Substitutions in a nanobody against a flavin reductase-like protein

The nanobody covers a mixed surface on its target, a flavin reductase-like domain-containing protein from Chloroflexota. A helix near the target's N-terminus offers leucines and an arginine, strands present aromatic side chains, and the surrounding loops carry both acidic and basic residues.

Target sequence: MKKVKNLDDQLTLRECWGRFTTGVSIITTRLDNKKIHGMTANGILSVSLNPPIVLVSIGIERNTHDFIKKKKSFGISVLNSSQKEIAEYFSKDNILGENFFDYKEMPLGELVICKSIAQFECNLFKEIKIFDHTLFLATIDNFDFSEGDPLIWLDSKYKKI

Starting nanobody: EVQLVESGGGLVQAGGSLRLSCAASGFTFSTVDTTWYRQAPGKEREWVAAIKADGRINYADSVKGRFTISRDNSKNTVYLQMNSLKPEDTAVYYCNVLIYESPPTRYRYWGQGTQVTVSS

Modelled complex:
Amino acid sequence: MKKVKNLDDQLTLRECWGRFTTGVSIITTRLDNKKIHGMTANGILSVSLNPPIVLVSIGIERNTHDFIKKKKSFGISVLNSSQKEIAEYFSKDNILGENFFDYKEMPLGELVICKSIAQFECNLFKEIKIFDHTLFLATIDNFDFSEGDPLIWLDSKYKKI
Amino acid sequence: EVQLVESGGGLVQAGGSLRLSCAASGFTFSTVDTTWYRQAPGKEREWVAAIKADGRINYADSVKGRFTISRDNSKNTVYLQMNSLKPEDTAVYYCNVLIYESPPTRYRYWGQGTQVTVSS
């Protein structure tokens, strides 16, 4: 049995989490008419279908964290297997004032990634600060899906089915 | 092998200074975000100062003007210069990094900490 005592234990724990396969999503929030801020994430949990509730875990150091707290709304785009470049781009907390990727406007005005396999438009109702993360609880006000294979995160690598 | 080793802690009188070091191997500080946190007895770890890979620097309000974070790329070391120390600065100081720039999950990796004790 291991406890976390040193850096090697931390790397072992990371290996353990690597076994937990996830999809890959982009969390987006619209700053103004043309600007969007986005971050790549997999700390997303469905809480309930009715009422429709999602939980997202976001590091406090991420720029997207503060924009979501202020704006209280955000989009989630579940990426398909051909969208690895989008995931890599948003891993760096990018602000887009440009049309580098195609976006879809959801009914309440948030932007999500075109050709993603699922889209959620979310309204924040509760925050729980824990250590260096905030757990954001939000209603899912609008959602849709499309056909496609998911982009996978497994063993600390992007993969396809 | 990735290692983070903090040093430079000790006992100092209020108003004094200490310089903490965080030495790394297995990665380069210029490619990662580095942060100092501290933990006083019975308290949660709190953020103190950060230096981003691109060189941007931020401080907690409680230390702004007294603490300076810096990076020496030739020694692969990050420093925390602590001046005008107060008894409330007493804590174990931890260096940590965000590695793996592209993952959907960003993990912080922590050193073992170095004790700073400020006597009144």

Residues are numbered sequentially along each chain, not by an antibody scheme. Most starting contacts come from the nanobody's third complementarity-determining region, CDR3. Every substitution is in the nanobody, and each variant is built on and compared with the running best, initially the starting design. All structures and outcomes here are computed predictions about the interface, not measurements.

1. What does Pro104Lys/Thr105Gly do in CDR3? It is predicted to weaken binding. Pro104 rests against target Ala41, Asn42, Trp153 and Tyr158, and Thr105 hydrogen-bonds to target Asn42. The lysine and glycine only graze the target, and binder Arg106 loses contacts too. New contacts nearby apparently cannot make up for a looser, more flexible loop.

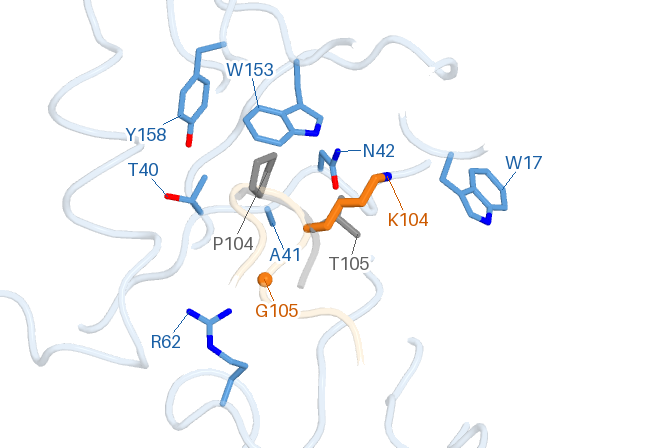
Pro104Lys/Thr105Gly, with old side chains in gray, new ones in orange, and target residues including Asn42, Trp153 and Tyr158 in blue. Dashes in these pictures mark polar contacts in a single prediction; only those that persist from model to model count as bonds in the text.

2. How does Thr105Leu/Arg108Tyr fare? Predicted affinity is far lower. Leucine cannot make the threonine's hydrogen bond to target Asn42, and tyrosine lacks the charge for the arginine's salt bridges with target Glu61 and Asp132. The variant cannot be placed reliably on the target, and either loss could be responsible.

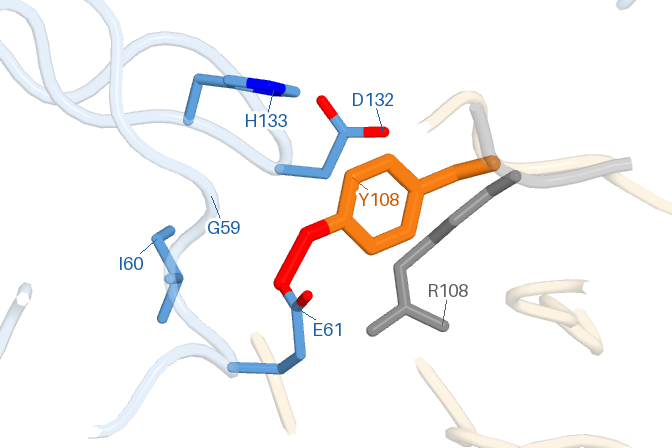
Arg108Tyr, with target residues including Glu61, Asp132 and His133.

3. What if the pair is Tyr100Leu/Arg108Tyr? This variant is predicted to bind far more weakly, with no dependable binding geometry. Binder Tyr100 has no persistent target contact to lose, so suspicion falls on removing the positive charge facing target Glu61 and Asp132, although Arg108Tyr is not tested alone.

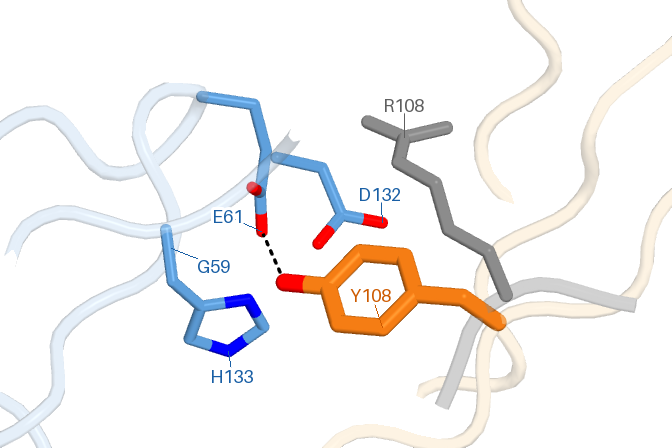
Arg108Tyr beside target Gly59, Glu61, Asp132 and His133.

4. What follows from Arg108Gly/Tyr109His? The calculation strongly disfavors it and settles on no clear placement. Glycine removes the side chain that pairs with the target's acids. Tyr109 lies against target Leu7, Leu11 and Arg14 and hydrogen-bonds to that arginine, and the smaller, more polar histidine probably covers this helix less well.

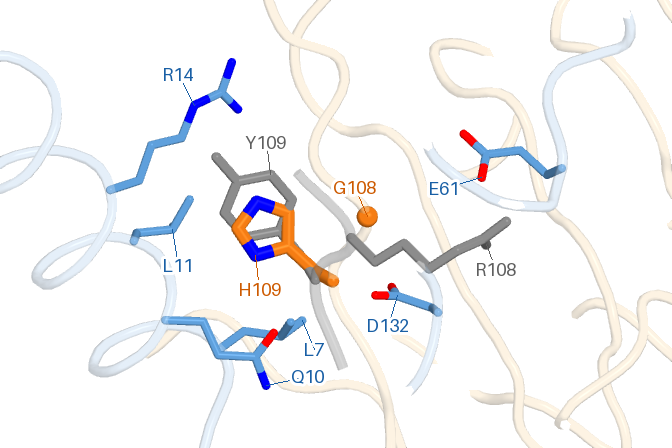
Arg108Gly/Tyr109His, with target residues including Leu7, Leu11, Arg14, Glu61 and Asp132.

5. How does Arg56Gln/Tyr100Arg compare? It is predicted to bind more tightly and becomes the running best. Where Tyr100 has no lasting contact, Arg100 lies against target Asp93 and forms a salt bridge with it. Position 56, in CDR2, has no steady partner before or after. The new charge pair is therefore the likelier cause, though it is not isolated, and the gain comes despite binder Arg108 losing its bridge to target Glu61.

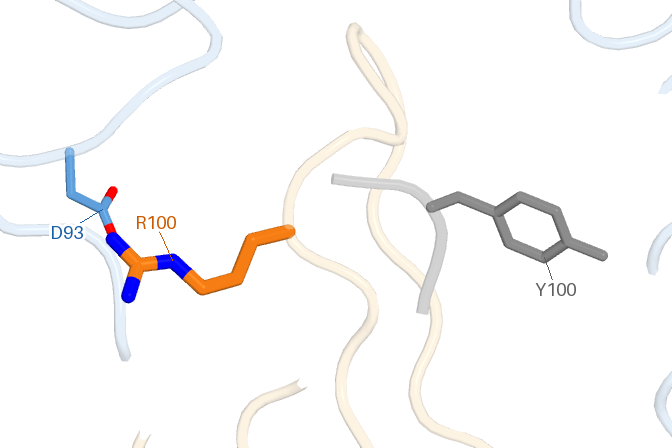
Tyr100Arg and target Asp93, with the old binder laid onto the new pose.

6. With Arg56Gln/Tyr100Arg carried forward, what does Ile57Thr/Ser102Asp do? It is predicted to bind worse. Ser102 only brushes target Arg14 in the running best, while Asp102 sits against target Trp153. Position 57 has no regular contact either way. The nanobody shifts, however, losing the packing of Arg100 on target Asp93 and the hydrogen bond from Thr105 to target Asn42, which may outweigh the new contact.

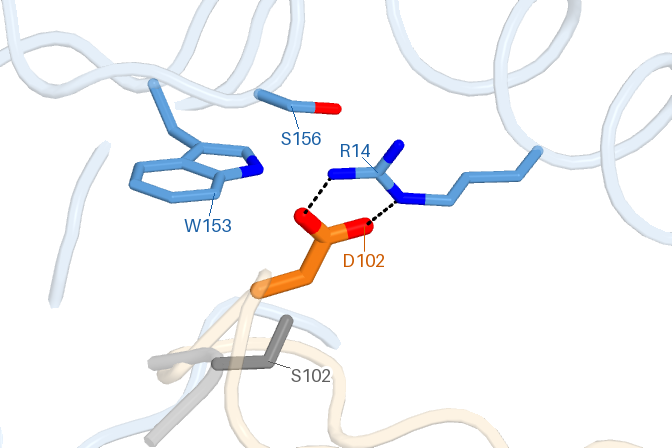
Ser102Asp near target Arg14, Trp153 and Ser156.

7. What is the effect of Leu98Met/Arg106Leu? Predicted affinity is much lower, and no trustworthy complex emerges. In the running best, Leu98 rests on target Glu61, while Arg106 lies along target Arg62 despite their like charges, hydrogen-bonds to the backbone of target Ser91 and pairs with target Asp93. Leucine can make neither polar interaction, a plausible cause, though the methionine may contribute.

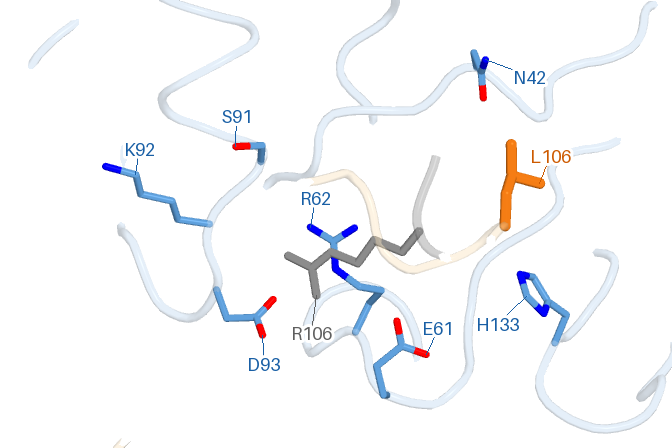
Arg106Leu laid onto the earlier design's pose, with target residues including Arg62, Ser91 and Asp93.

8. Where does Leu98Ile/Arg108Asn lead? It is predicted to weaken binding greatly, leaving the nanobody's placement uncertain. Isoleucine changes the shape presented to target Glu61, and the short, neutral asparagine cannot replace the salt bridge from Arg108 to target Asp132. Aromatic, tiny and polar replacements for this arginine all accompany large predicted losses, suggesting that its charge and reach matter.

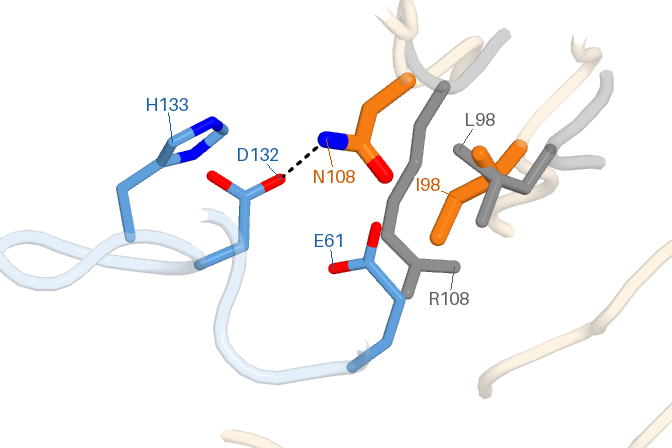
Leu98Ile/Arg108Asn beside target Glu61, Asp132 and His133.

9. What happens with Ile99Thr/Ser102Asp? It is predicted to strengthen binding, and both substitutions join the running best. Unlike the lightly touching serine, Asp102 fits against target Arg14 and Trp153 and forms a salt bridge with the arginine. Position 99 has no steady contact before or after. Binder Val2 and Phe27 gain packing on target Leu11 and Leu7, respectively. The contacts lost in variant 6 are lost here too, so the salt bridge and helix packing may explain the difference. The value of Asp102 seems to depend on the accompanying substitution.

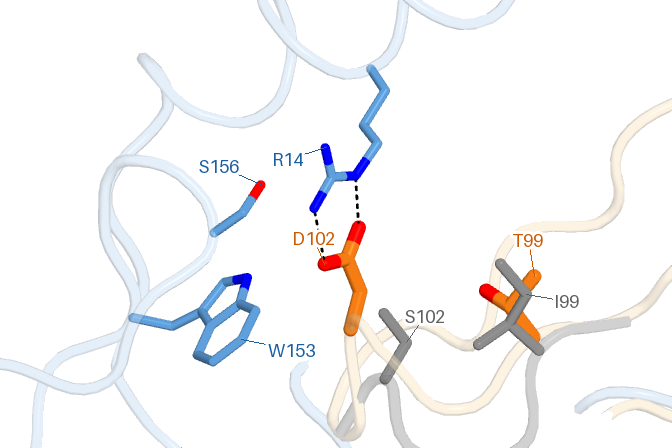
Ile99Thr/Ser102Asp with target Arg14, Trp153 and Ser156.

10. How does the design respond to Phe27Arg/Tyr109Asn? It is predicted to bind far worse, with no reliable arrangement on the target. Phe27, in CDR1, covers target Leu7, and Tyr109 covers target Leu7, Leu11 and Arg14. Trading both rings for polar side chains probably strips this hydrophobic patch of its partners.

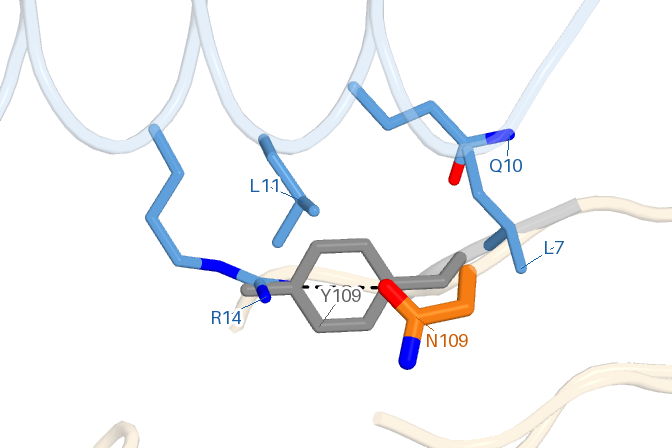
Tyr109Asn beside target Leu7, Gln10, Leu11 and Arg14.

11. What comes of Arg100Tyr/Arg106Ser? Predicted affinity is lower. Tyr100 settles against target Ser91, Lys92 and Asp93, and Ser106 hydrogen-bonds to target Arg62, so both positions stay engaged. Both arginines' salt bridges to target Asp93 are gone, however, as is the hydrogen bond to the target's Ser91 backbone. Neutral contacts appear to be a poor exchange here.

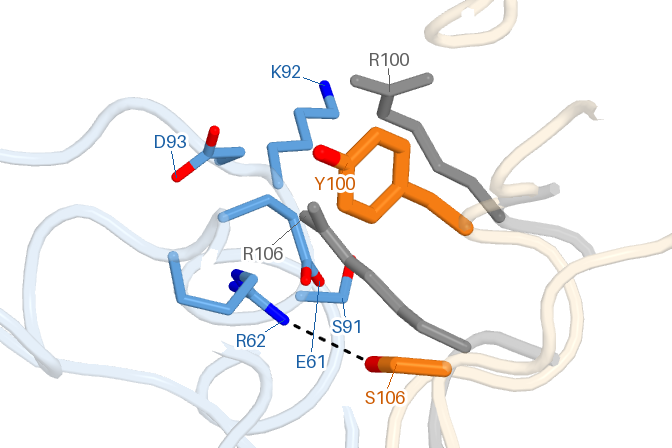
Arg100Tyr/Arg106Ser, with target residues including Arg62, Ser91, Lys92 and Asp93.

12. How does Phe27Tyr/Pro103Ala turn out? The calculation disfavors it. Tyr27 does not keep the phenylalanine's contact with target Leu7, and Ala103 retains the proline's contact with target Trp153 but not Ser91. Binder Asp102 also leaves target Arg14 and Trp153, with binder Glu101 taking over the salt bridge. The proline may help hold the loop in shape, but its effect cannot be separated from that of the added hydroxyl.

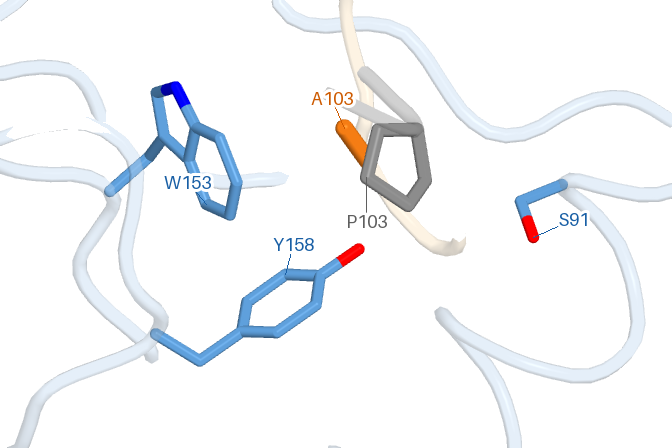
Pro103Ala near target Ser91, Trp153 and Tyr158.

13. What does Asp102Phe/Thr105Asn change? The variant is predicted to bind much more weakly. The nanobody adopts a different pose, with Phe102 against target Phe125, outside the previous site, and Asn105 lacking even the threonine's light touch on target Asn42. Losing the aspartate's fit against target Arg14 and Trp153 while adding a bulky ring may be what dislodges the loop.

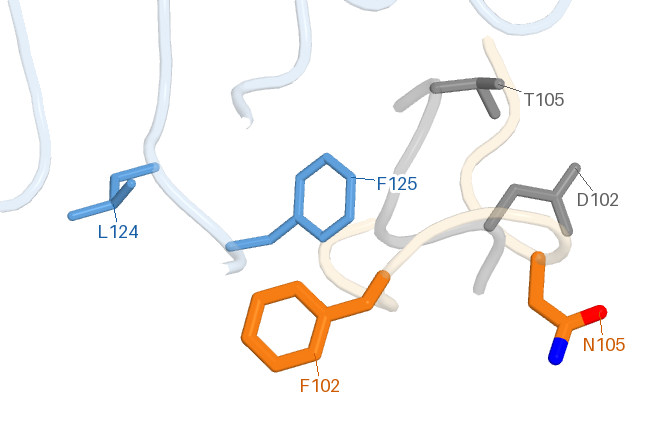
Asp102Phe/Thr105Asn with target Leu124 and Phe125, the old binder laid onto the new pose.

14. What about Asp33Asn/Thr99Ala? It is predicted to bind more weakly. In CDR1, Asn33 replaces a like-charge approach to target Asp93 with a hydrogen bond, and position 99 still has no stable contact. These local changes do not explain the result. Elsewhere, binder Val2, Phe27 and Tyr37 lose their packing on target Leu11, Leu7 and Phe131, respectively, which may cost more than the relieved repulsion gains.

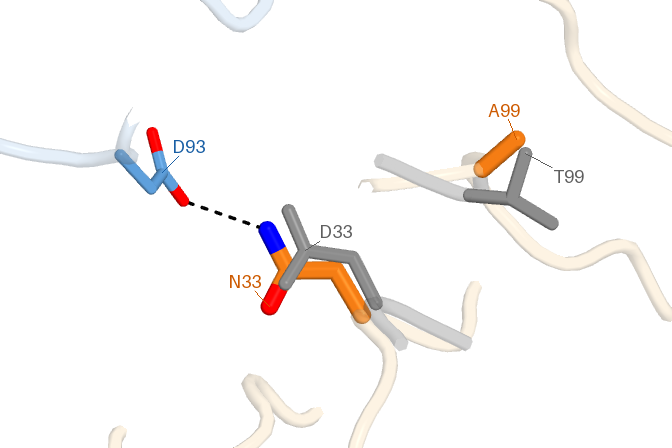
Asp33Asn/Thr99Ala with target Asp93.

15. How does Glu101Ser/Asp102Ser perform? It is strongly disfavored by the calculation. Glu101 only skims target Trp153, whereas Asp102 packs there and pairs with target Arg14. The variant sits differently, and neither serine holds a contact. Earlier running bests also have Ser102, so removing both neighboring negative charges may matter more than removing the aspartate alone.

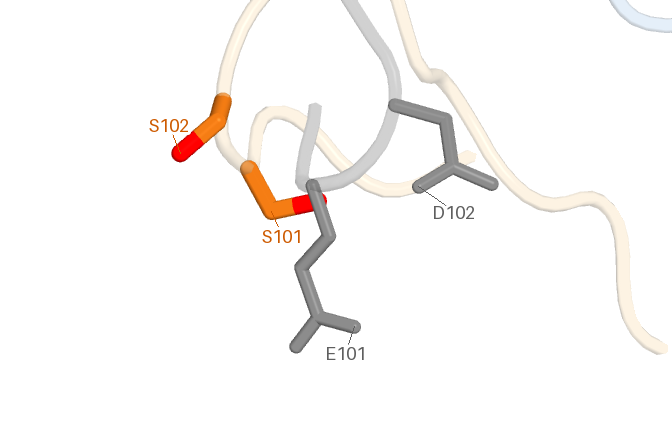
Glu101Ser/Asp102Ser, with the old binder laid onto the new pose and no target residue close enough to draw.

16. What results from Thr105Asn/Arg106Asn? Predicted affinity is far lower. Asn105 turns a faint contact with target Asn42 into a hydrogen bond, but Asn106 scarcely reaches target Arg62 and gives up the arginine's bonds to target Ser91 and Asp93. Binder Arg100 loses its bridge to that aspartate as well. Binder Lys52 forms one instead, apparently without making up the loss.

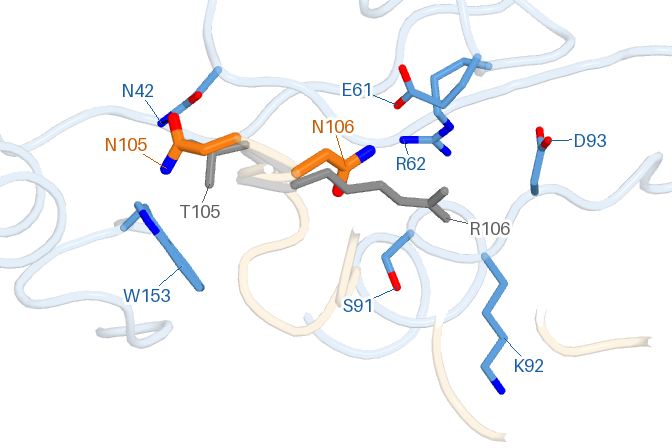
Thr105Asn/Arg106Asn, with target residues including Asn42, Arg62, Ser91 and Asp93.

17. What is the outcome of Thr105Phe/Tyr109Arg? It is predicted to weaken binding sharply. The nanobody takes another pose, in which position 105 trades its slight contact with target Asn42 for packing on target Pro51, and Arg109 keeps none of the tyrosine's helix contacts. A positive charge probably suits the target's leucines and Arg14 poorly, although the added bulk at 105 could also contribute.

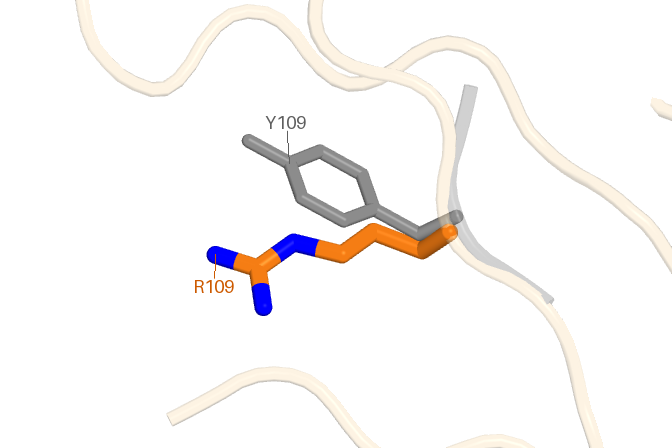
Tyr109Arg, with the old binder laid onto the new pose and no target residue near enough to show.

The best design overall is variant 9, which carries Arg56Gln/Ile99Thr/Tyr100Arg/Ser102Asp. It is predicted to bind far more tightly than the starting nanobody, and its modelled interface is moderately confident.

Final nanobody: EVQLVESGGGLVQAGGSLRLSCAASGFTFSTVDTTWYRQAPGKEREWVAAIKADGQINYADSVKGRFTISRDNSKNTVYLQMNSLKPEDTAVYYCNVLTREDPPTRYRYWGQGTQVTVSS

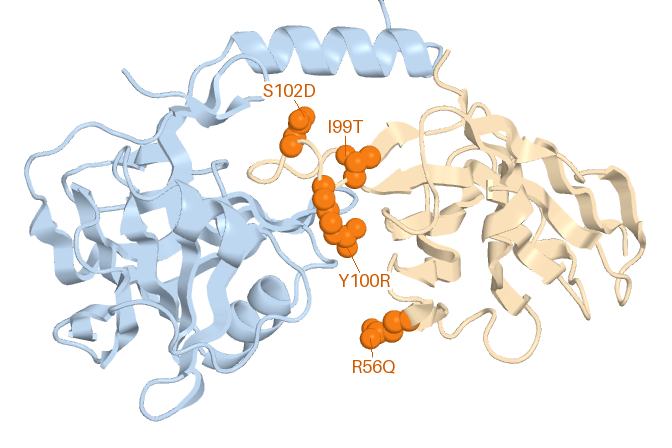
The whole final complex, with the target in pale blue, the nanobody in pale orange, and side chains that differ from the start as orange spheres.

For this target, the predictions favor a CDR3 whose charges complement the surface. That means long, positive side chains at binder positions 100 and 106 for target Asp93, another at 108 for target Glu61 and Asp132, and an aspartate at 102, accompanied by Thr99, for target Arg14.

They also favor close packing around those charge pairs. Binder Tyr109, Phe27 and Val2 give the target's helix leucines aromatic and nonpolar cover, while the compact, rigid Pro103 and Pro104 fit against target Trp153. In the nanobody's framework, Tyr37, Arg45 and Trp110 meet target Phe131, though no variant alters them.

The calculations argue against neutralizing the CDR3 arginines, removing the acids at 101 and 102 together, replacing the prolines, or putting more polar side chains at 27 and 109. Because the substitutions all come in pairs, these preferences for single positions remain inferences. A new hydrogen bond or packing contact is not enough to raise predicted affinity in several variants, so each is best weighed against what the rest of the interface gives up.